# Side-chain swaps in a nanobody against a surface-adhesin protein E-like domain

The target was the surface-adhesin protein E-like domain-containing protein of a Betaproteobacteria bacterium.

Target sequence: MKRLIPAVLLLAALNAHADFVRYHEDDEMVSYLDAASITRAGSEARMWTIDDYRQTQTDIPNKPYRSVKSYWIFDCVKRLSDVMTALYYIEGMARGESIHAGTVELRQWDPVTPGTVGELAFKAACAKPAAARPAGAKSAGPPRGAQ

Starting nanobody, numbered sequentially along the chain: QVQLQESGGGLVQAGGSLRLSCAASGGISSRDPMAWFRQAPGKAREFAAGILSLFGLTDYEDSVKGRFTISRDNAKNTMYLQMNSLKPEDTAVYYCAAPAEIPLSISRNEKFYAYWGKGTQVTVSS

Predicted structure:
């Protein structure tokens, strides 16, 4: 649920919007994950990431972009990953308008290869859930559903 | 385990055409980006063309743009490079490459590619 917040809460919301954790950096880009976006359902995990490019990318005709915000799904038991959505942004850190987007409806799982950057994202998403314990926590039932 | 196999190279007259193929196996998804690099005699290996067919991305080095067309047959997990209007300057060993990591953008830098074919020679005579 994304909502506008009063001025004082806007500073807190800006800090919450900057809740991306750097997990990779190289000569082309810096990659971030949104730990607060991690959800688990059974063996699956889902998470937003941003790839923030150091230079404008031109591999989409007439649509230059500086960042890509992607929604991933992982099978934490079988060690598989797939992209669900990719949003391409003119500005860095997924600021401004998305100028190109793709959503994938049919899963095509790829193995998570050890020693890769993708494995770092997998480990973050598939570690123990970032548990905000609910107030008055009870015996755990499984989460009601995905995301 | 990951294997890339190029084919389709050869000798051709300037102005002619060739179609290169790269068959991928051993864990490379049809959604992974793939690229062609080339190495002319006495030069560094350089990016020629790349494809990430997921979301419609293609990239071409300036000197081949408009003459080369990269494509991919996802069912066969095979990438192609259609090379038209060939020039003597296109003479090179052409390599198929795939990354170990899956960015959602095409890289022109060979260091981000972990898997390489053995290369196929293209010779364009004047």
């Amino acid at each position: 649920m994304k909502r506008l917040i009063p001025a004082v809460l806007l500073l807190a919301a800006l800090n919450a919007h900057a809740d991306f954790v750097r997990y990779h950096e190289d000569d082309e880009m810096v990659s971030y994950l949104d730990a607060a976006s991690i959800t688990r359902a059974g063996s699956e995990a889902r998470m937003w990431t941003i790839d923030d490019y150091r230079q404008t990318q031109t591999d989409i005709p007439n649509k230059p972009y500086r960042s890509v915000k992607s929604y991933w799904i992982f099978d934490c038991v079988k060690r598989l990953s797939d992209v669900m959505t990719a949003l391409y942004y003119i500005e860095g850190m997924a600021r401004g308008e998305s100028i190109h987007a793709g959503t994938v409806e049919l899963r095509q799982w790829d193995p998570v290869t050890p020693g890769t950057v993708g494995e770092l994202a997998f480990k973050a998403a598939c570690a123990k859930p970032a548990a905000a314990r609910p107030a008055g926590a009870k015996s755990a039932g499984p989460p009601r559903g995905a995301q | 385990q990951v294997q890339l196999q190029e084919s389709g190279g050869g000798l051709v007259q300037a102005g002619g055409s060739l179609r290169l193929s790269c068959a991928a196996s051993g864990g490379i998804s049809s959604r992974d980006p793939m690229a062609w690099f080339r190495q002319a005699p006495g030069k560094a290996r350089e990016f020629a063309a790349g494809i990430l067919s997921l979301f419609g991305l293609t990239d071409y080095e300036d000197s081949v743009k408009g003459r080369f067309t990269i494509s991919r047959d996802n069912a066969k997990n095979t990438m192609y490079l259609q090379m038209n209007s060939l020039k003597p300057e296109d003479t090179a060993v052409y390599y198929c490459a795939a990354p170990a990591e899956i960015p959602l953008s095409i890289s022109r830098n060979e260091k981000f590619y972990a898997y390489w074919g053995k290369g196929t020679q293209v010779t364009v005579s004047s």

Nothing was measured in the laboratory: all structures and effects on binding are model predictions.

## 1. S30A

S30A, in CDR1, left predicted binding essentially unchanged. Serine and alanine both only grazed target Q108, so the hydroxyl apparently contributed little. The starting design remained the incumbent.

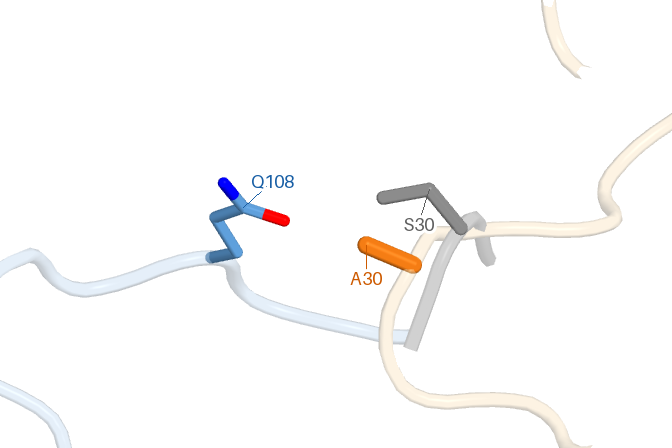
S30A beside target Q108, with the old side chain gray, the new one orange and target residues blue. Each close-up shows one of several predicted models, with close polar atoms joined by dashes; only those that persist from model to model count as bonds in the text.

## 2. R31G+D32L

R31G+D32L came out far behind in the prediction, with no reliable pose. Binder R31 had formed a salt bridge with target D82 and hydrogen-bonded to Q108, which glycine cannot do. That loss may have outweighed removing binder D32 from beside the like-charged target D110.

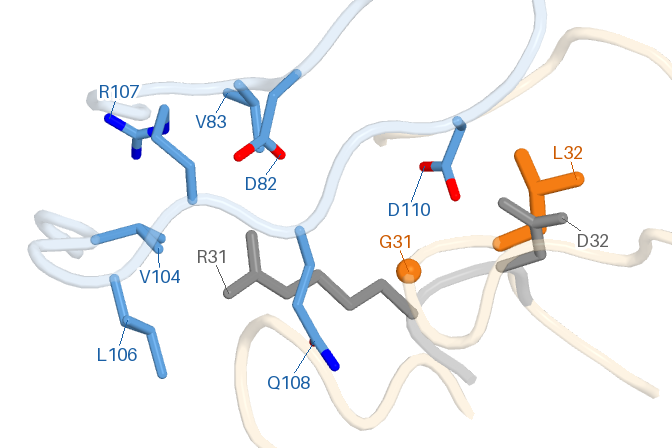
R31G+D32L laid onto the earlier pose, near target D82, Q108 and D110.

## 3. D32K+E101M+S105V

D32K+E101M+S105V underperformed badly in silico and could not be placed with confidence. Lysine offered a complementary charge to target D110, but polar contacts in CDR3 were at stake: binder E101 had hydrogen-bonded to the target's V117 backbone, and binder S105 to its Q57, D59 and Y65.

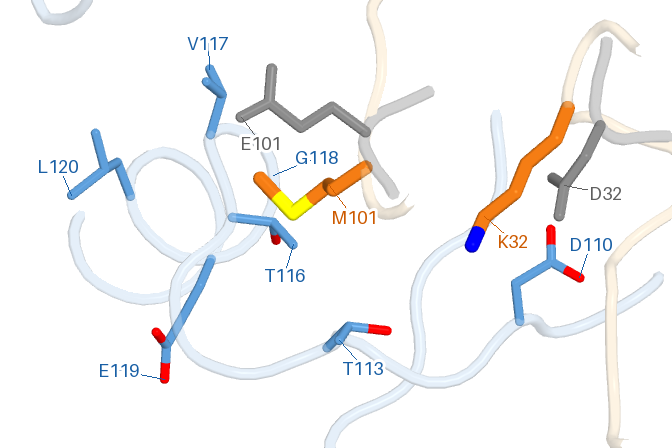
E101M and D32K laid onto the earlier pose, near target D110, T116 and V117.

## 4. E101I+S105A

Predicted binding was much weaker with E101I+S105A, and the pose was again uncertain. Neither new side chain can hydrogen-bond, and isoleucine cannot accept the target's V117 backbone NH as glutamate can. Which swap mattered more was unresolved.

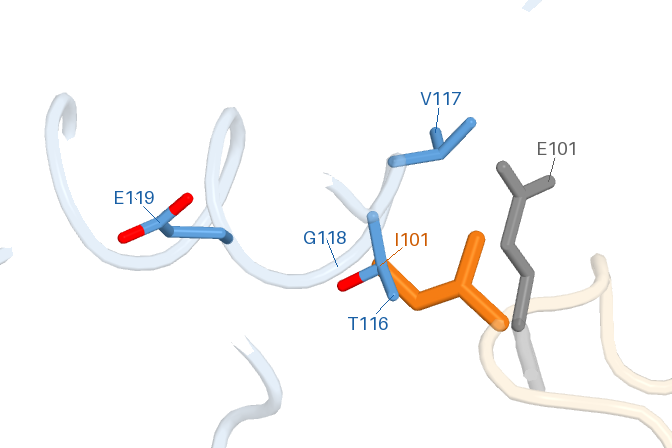
E101I laid onto the earlier pose, near target T116, V117 and G118.

## 5. E101L+F112R

E101L+F112R was inferior by the score. Leucine still lay against target V117 but lost the backbone hydrogen bond. In CDR3, R112 formed salt bridges with target D26 and E28, while neighboring K111 lost its own with D27. The new ion pairs apparently did not cover these losses.

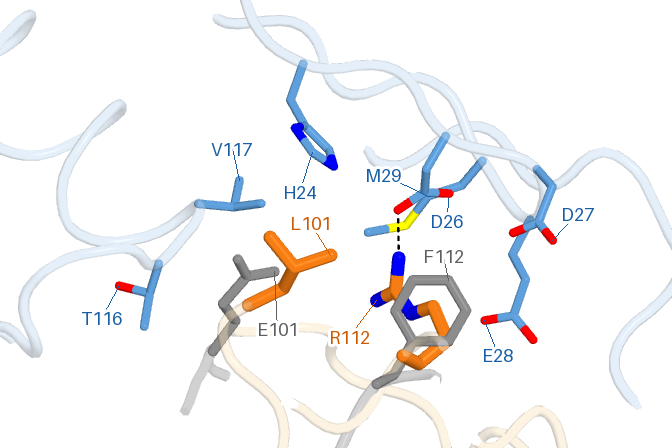
E101L+F112R with target V117, D26, D27 and E28.

## 6. D32F+L104Q+K111P

D32F+L104Q+K111P came out far ahead in the prediction and became the incumbent. Phenylalanine rested against target D110, replacing a like-charge encounter. In CDR3, L104 had contacted target V68 and W72; glutamine met V83 and A86 and kept the backbone hydrogen bond to Y88. Proline gave up the salt bridge to target D27. Charge relief and a better fit at 104 were plausible, unseparated causes.

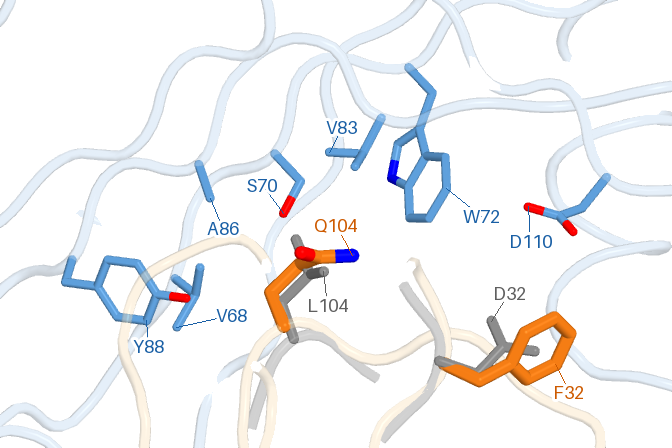
L104Q and D32F with target W72, V83, A86, Y88 and D110.

## 7. Q104D

Q104D was predicted to destabilize the complex greatly, leaving no dependable pose. This site, beside target V83 and A86, had accommodated both leucine and glutamine. Aspartate is shorter and charged, and burying it on a largely nonpolar surface probably cost too much.

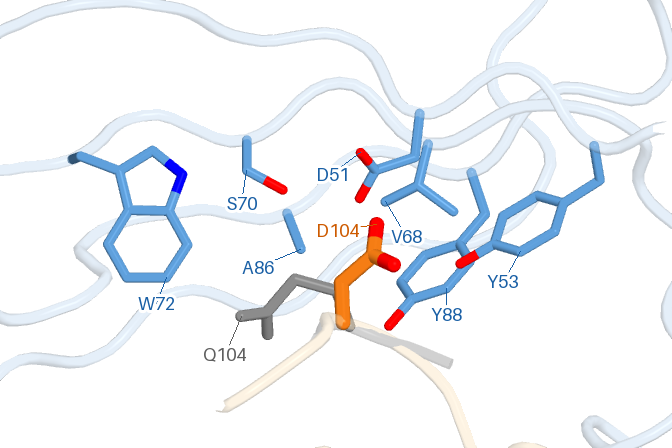
Q104D laid onto the earlier pose, near target D51, S70, W72, A86 and Y88.

## 8. G27S+F32I+E101Q

G27S+F32I+E101Q fell far behind the incumbent in the prediction. Binder residue 27 lost a marginal contact with target D110, which isoleucine at 32 only brushed. Glutamine lost E101's hydrogen bonds to the target's V117 and G118 backbone, perhaps because a neutral amide is a poorer acceptor than a carboxylate.

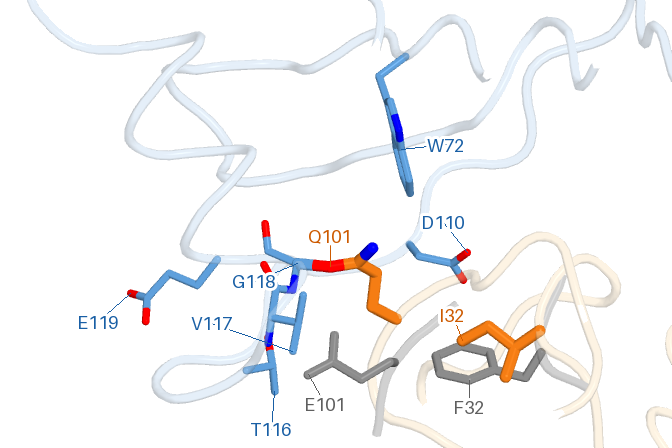
E101Q and F32I with target D110, V117 and G118.

## 9. S30L

Predicted binding was weaker with S30L. In the incumbent, binder S30 now hydrogen-bonded to target Q108; leucine hardly reached that residue, and binder S29 lost its bond to it too. Since alanine had been tolerated earlier, bulk may have mattered as much as the missing hydroxyl.

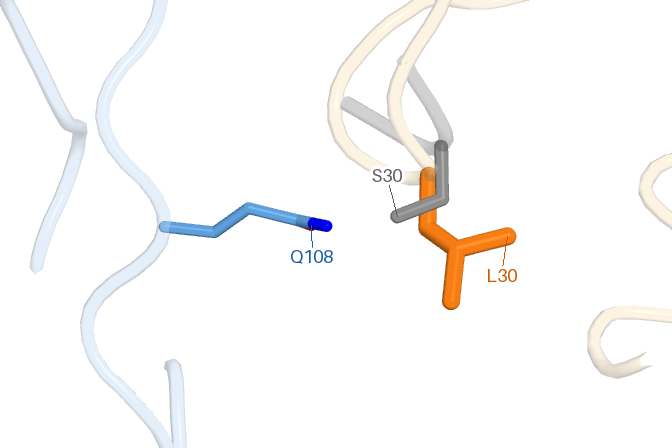
S30L beside target Q108.

## 10. S29K+I106R

S29K+I106R was greatly inferior by the score and yielded no trustworthy pose. Binder S29 had hydrogen-bonded to target Q108 and D110, while binder I106 lay against target D59 and bonded to it through the backbone. Long cations may not have fitted these close contacts, despite the nearby acids.

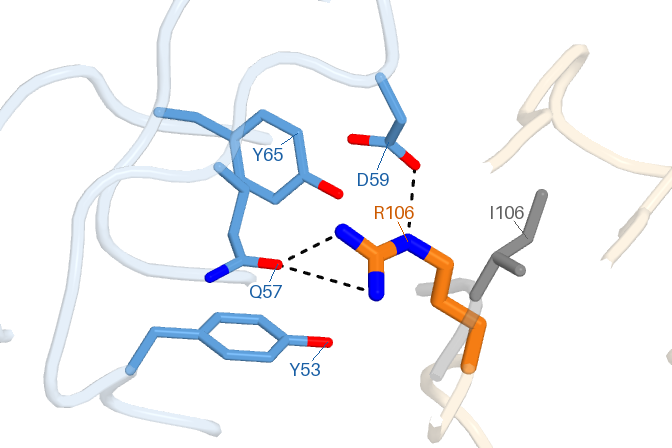
I106R with target Y53, Q57, D59 and Y65.

## 11. S29A+T58V+S107Y

S29A+T58V+S107Y underperformed heavily in silico, its placement uncertain. It removed the serines that hydrogen-bonded to target Q108 and D110 from CDR1, and to target E28 from CDR3. Valine could in principle keep binder T58's backbone bond to target D59, making the serines the likelier losses.

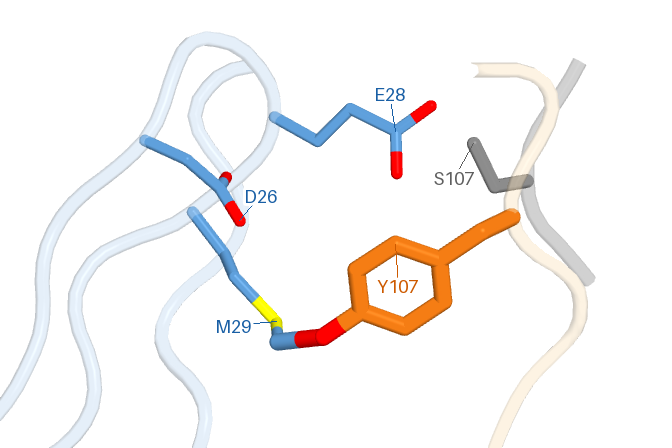
S107Y near target D26, E28 and M29.

## 12. P111K

P111K was predicted to stabilize the complex and was carried forward. Proline had made no lasting contact; the restored lysine regained its salt bridge with target D27, and binder F112 settled back against D26 and E28. The gain in variant 6 therefore probably came from D32F, L104Q or both.

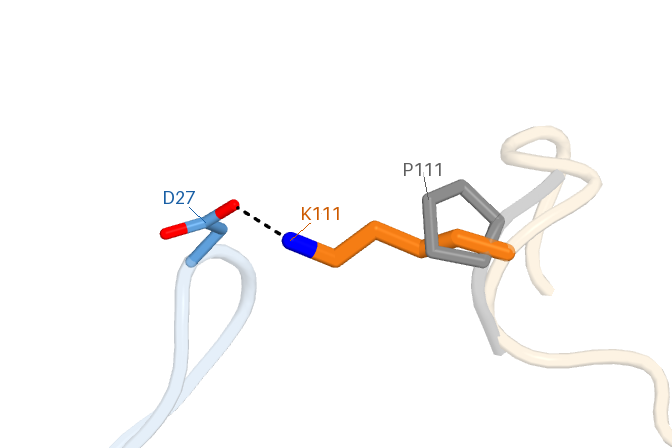
P111K beside target D27.

## 13. P103T+S105Y

P103T+S105Y outperformed the incumbent in silico and replaced it. Neither residue at 103 held a steady contact. Binder S105 had by now only rested on target Y53, whereas tyrosine spread across M29, D51 and Y53. Binder A100 also engaged target T113, although CDR1 lost hydrogen bonds to Q108. The broader aromatic contact was a plausible cause, but threonine may have helped by reshaping the loop.

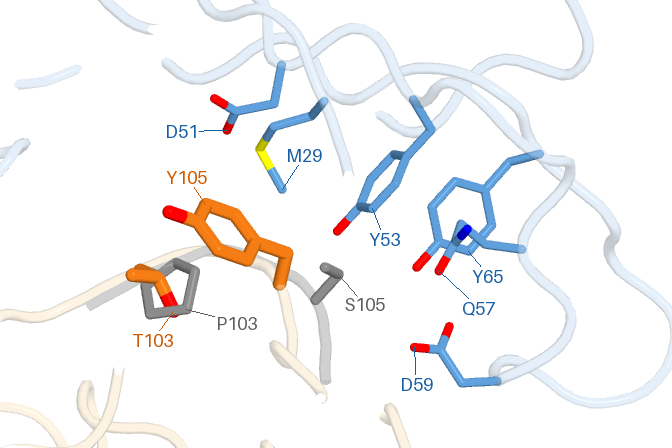
S105Y+P103T with target M29, D51 and Y53.

## 14. F55T+A100H

F55T+A100H made predicted binding much weaker. In CDR2, F55 had covered target V83, A86, G102 and V104. Threonine kept the backbone bond to target H100 and gained a hydrogen bond to Y88, but vacated that nonpolar patch. Histidine's added contact with target T116 apparently could not compensate.

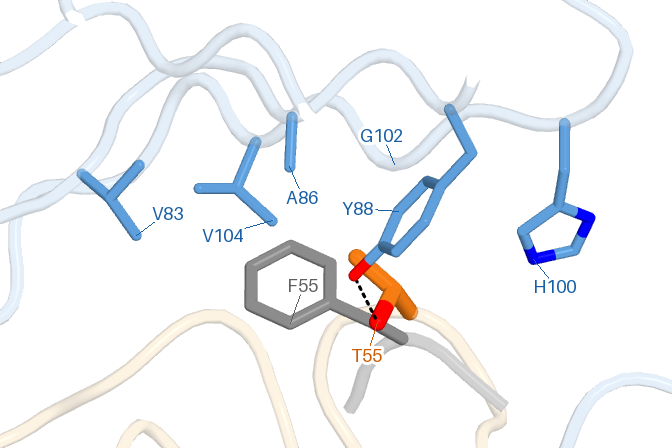
F55T with target V83, A86, Y88, G102 and V104.

## 15. G56S+D59Y+E101D

G56S+D59Y+E101D came out far behind in the prediction, and the pose shifted. Serine lost glycine's light contact with the target's D59–P61 loop. Tyrosine removed the repulsion between binder D59 and target D59 and leaned on target I60. Aspartate lost the bonds to the target's V117 and G118 backbone, possibly for lack of reach.

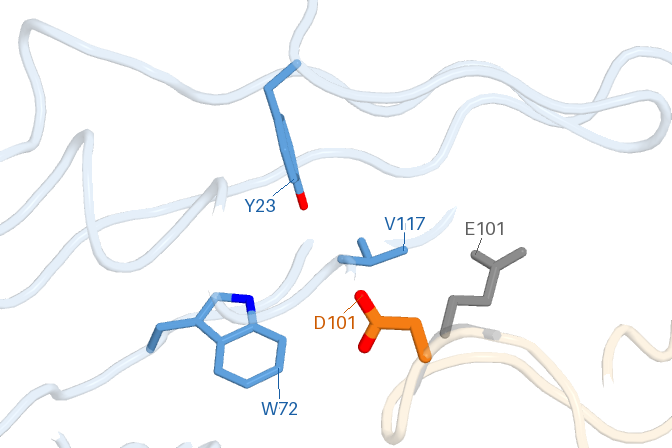
E101D near target Y23, W72 and V117, with the old binder laid onto the new pose.

## 16. R31Y+L57V+E101Q

By the score, R31Y+L57V+E101Q was far inferior, and no convincing pose emerged. It removed the charge that paired with target D82, shortened the leucine lying on target D59, I60 and Y88, and neutralized the carboxylate at the target's V117 backbone. Any of these could have contributed.

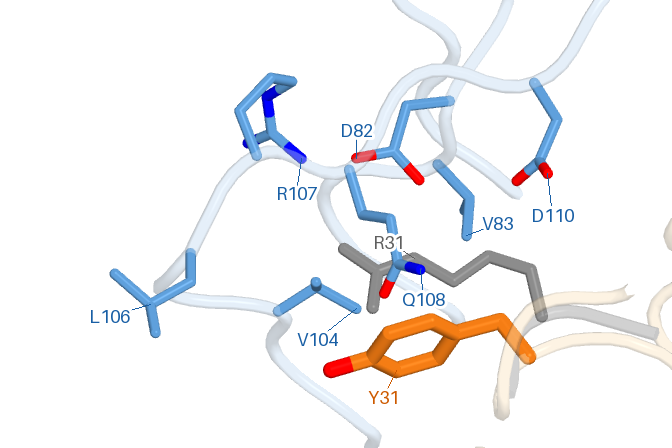
R31Y laid onto the earlier pose, near target D82, L106 and Q108.

## 17. T58P+S107D

T58P+S107D was predicted to destabilize the complex severely. Proline, which lacks a backbone NH, lost the main-chain hydrogen bond to target D59. Aspartate replaced a hydrogen bond to target E28 with like-charge repulsion. Binder F55 also lost its hold on target V83, H100 and V104.

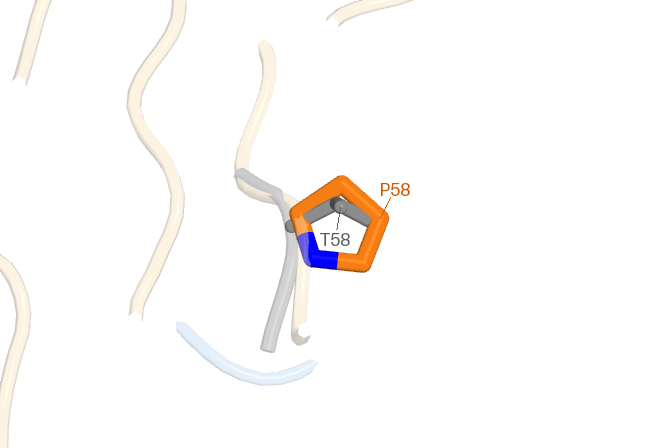
T58P, with the old binder laid onto the new pose and no target residue close enough to draw.

## The final design and what the target wants

Variant 13 was the best overall, carrying D32F+P103T+L104Q+S105Y. Its predicted binding was much stronger than that of the starting design, with a confidently modelled interface.

Final nanobody: QVQLQESGGGLVQAGGSLRLSCAASGGISSRFPMAWFRQAPGKAREFAAGILSLFGLTDYEDSVKGRFTISRDNAKNTMYLQMNSLKPEDTAVYYCAAPAEITQYISRNEKFYAYWGKGTQVTVSS

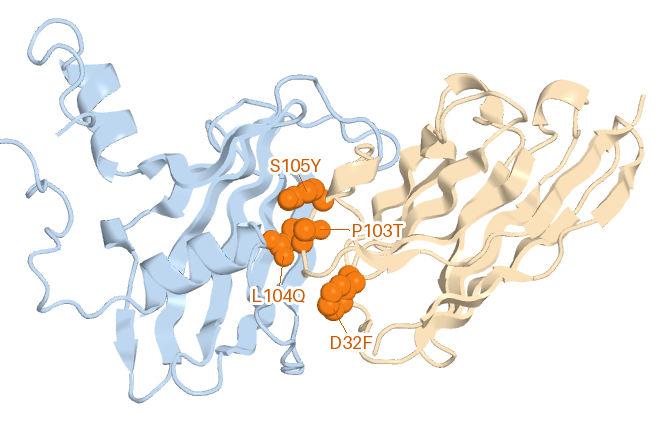
The final complex, with the target pale blue, the binder pale orange and side chains differing from the start as orange spheres.

The predictions favor covering the target's strands with large, uncharged side chains: binder F55 over V83, A86, G102 and V104; binder I102 against W72; and binder Y105 over M29, D51 and Y53. Binder Q104 suited the space among target W72, V83 and A86, where it also hydrogen-bonded to S70. Binder F32 lay on target D110, and binder L57 on I60 and Y88.

Around this core, they favor specific polar partners: binder R31 for target D82, binder E101 for the V117–G118 backbone, serines at 29 and 107 for target D110 and E28, and a backbone at 58 able to bond to target D59. Lysine was preferred to proline at 111, although its salt bridge was not among the final design's firm contacts.

The predictions argue against aspartate at 104 and leucine at 30, each tested alone. From combined swaps, they also caution against shrinking F55, replacing R31 or E101, placing proline at 58, and setting an acid beside target E28.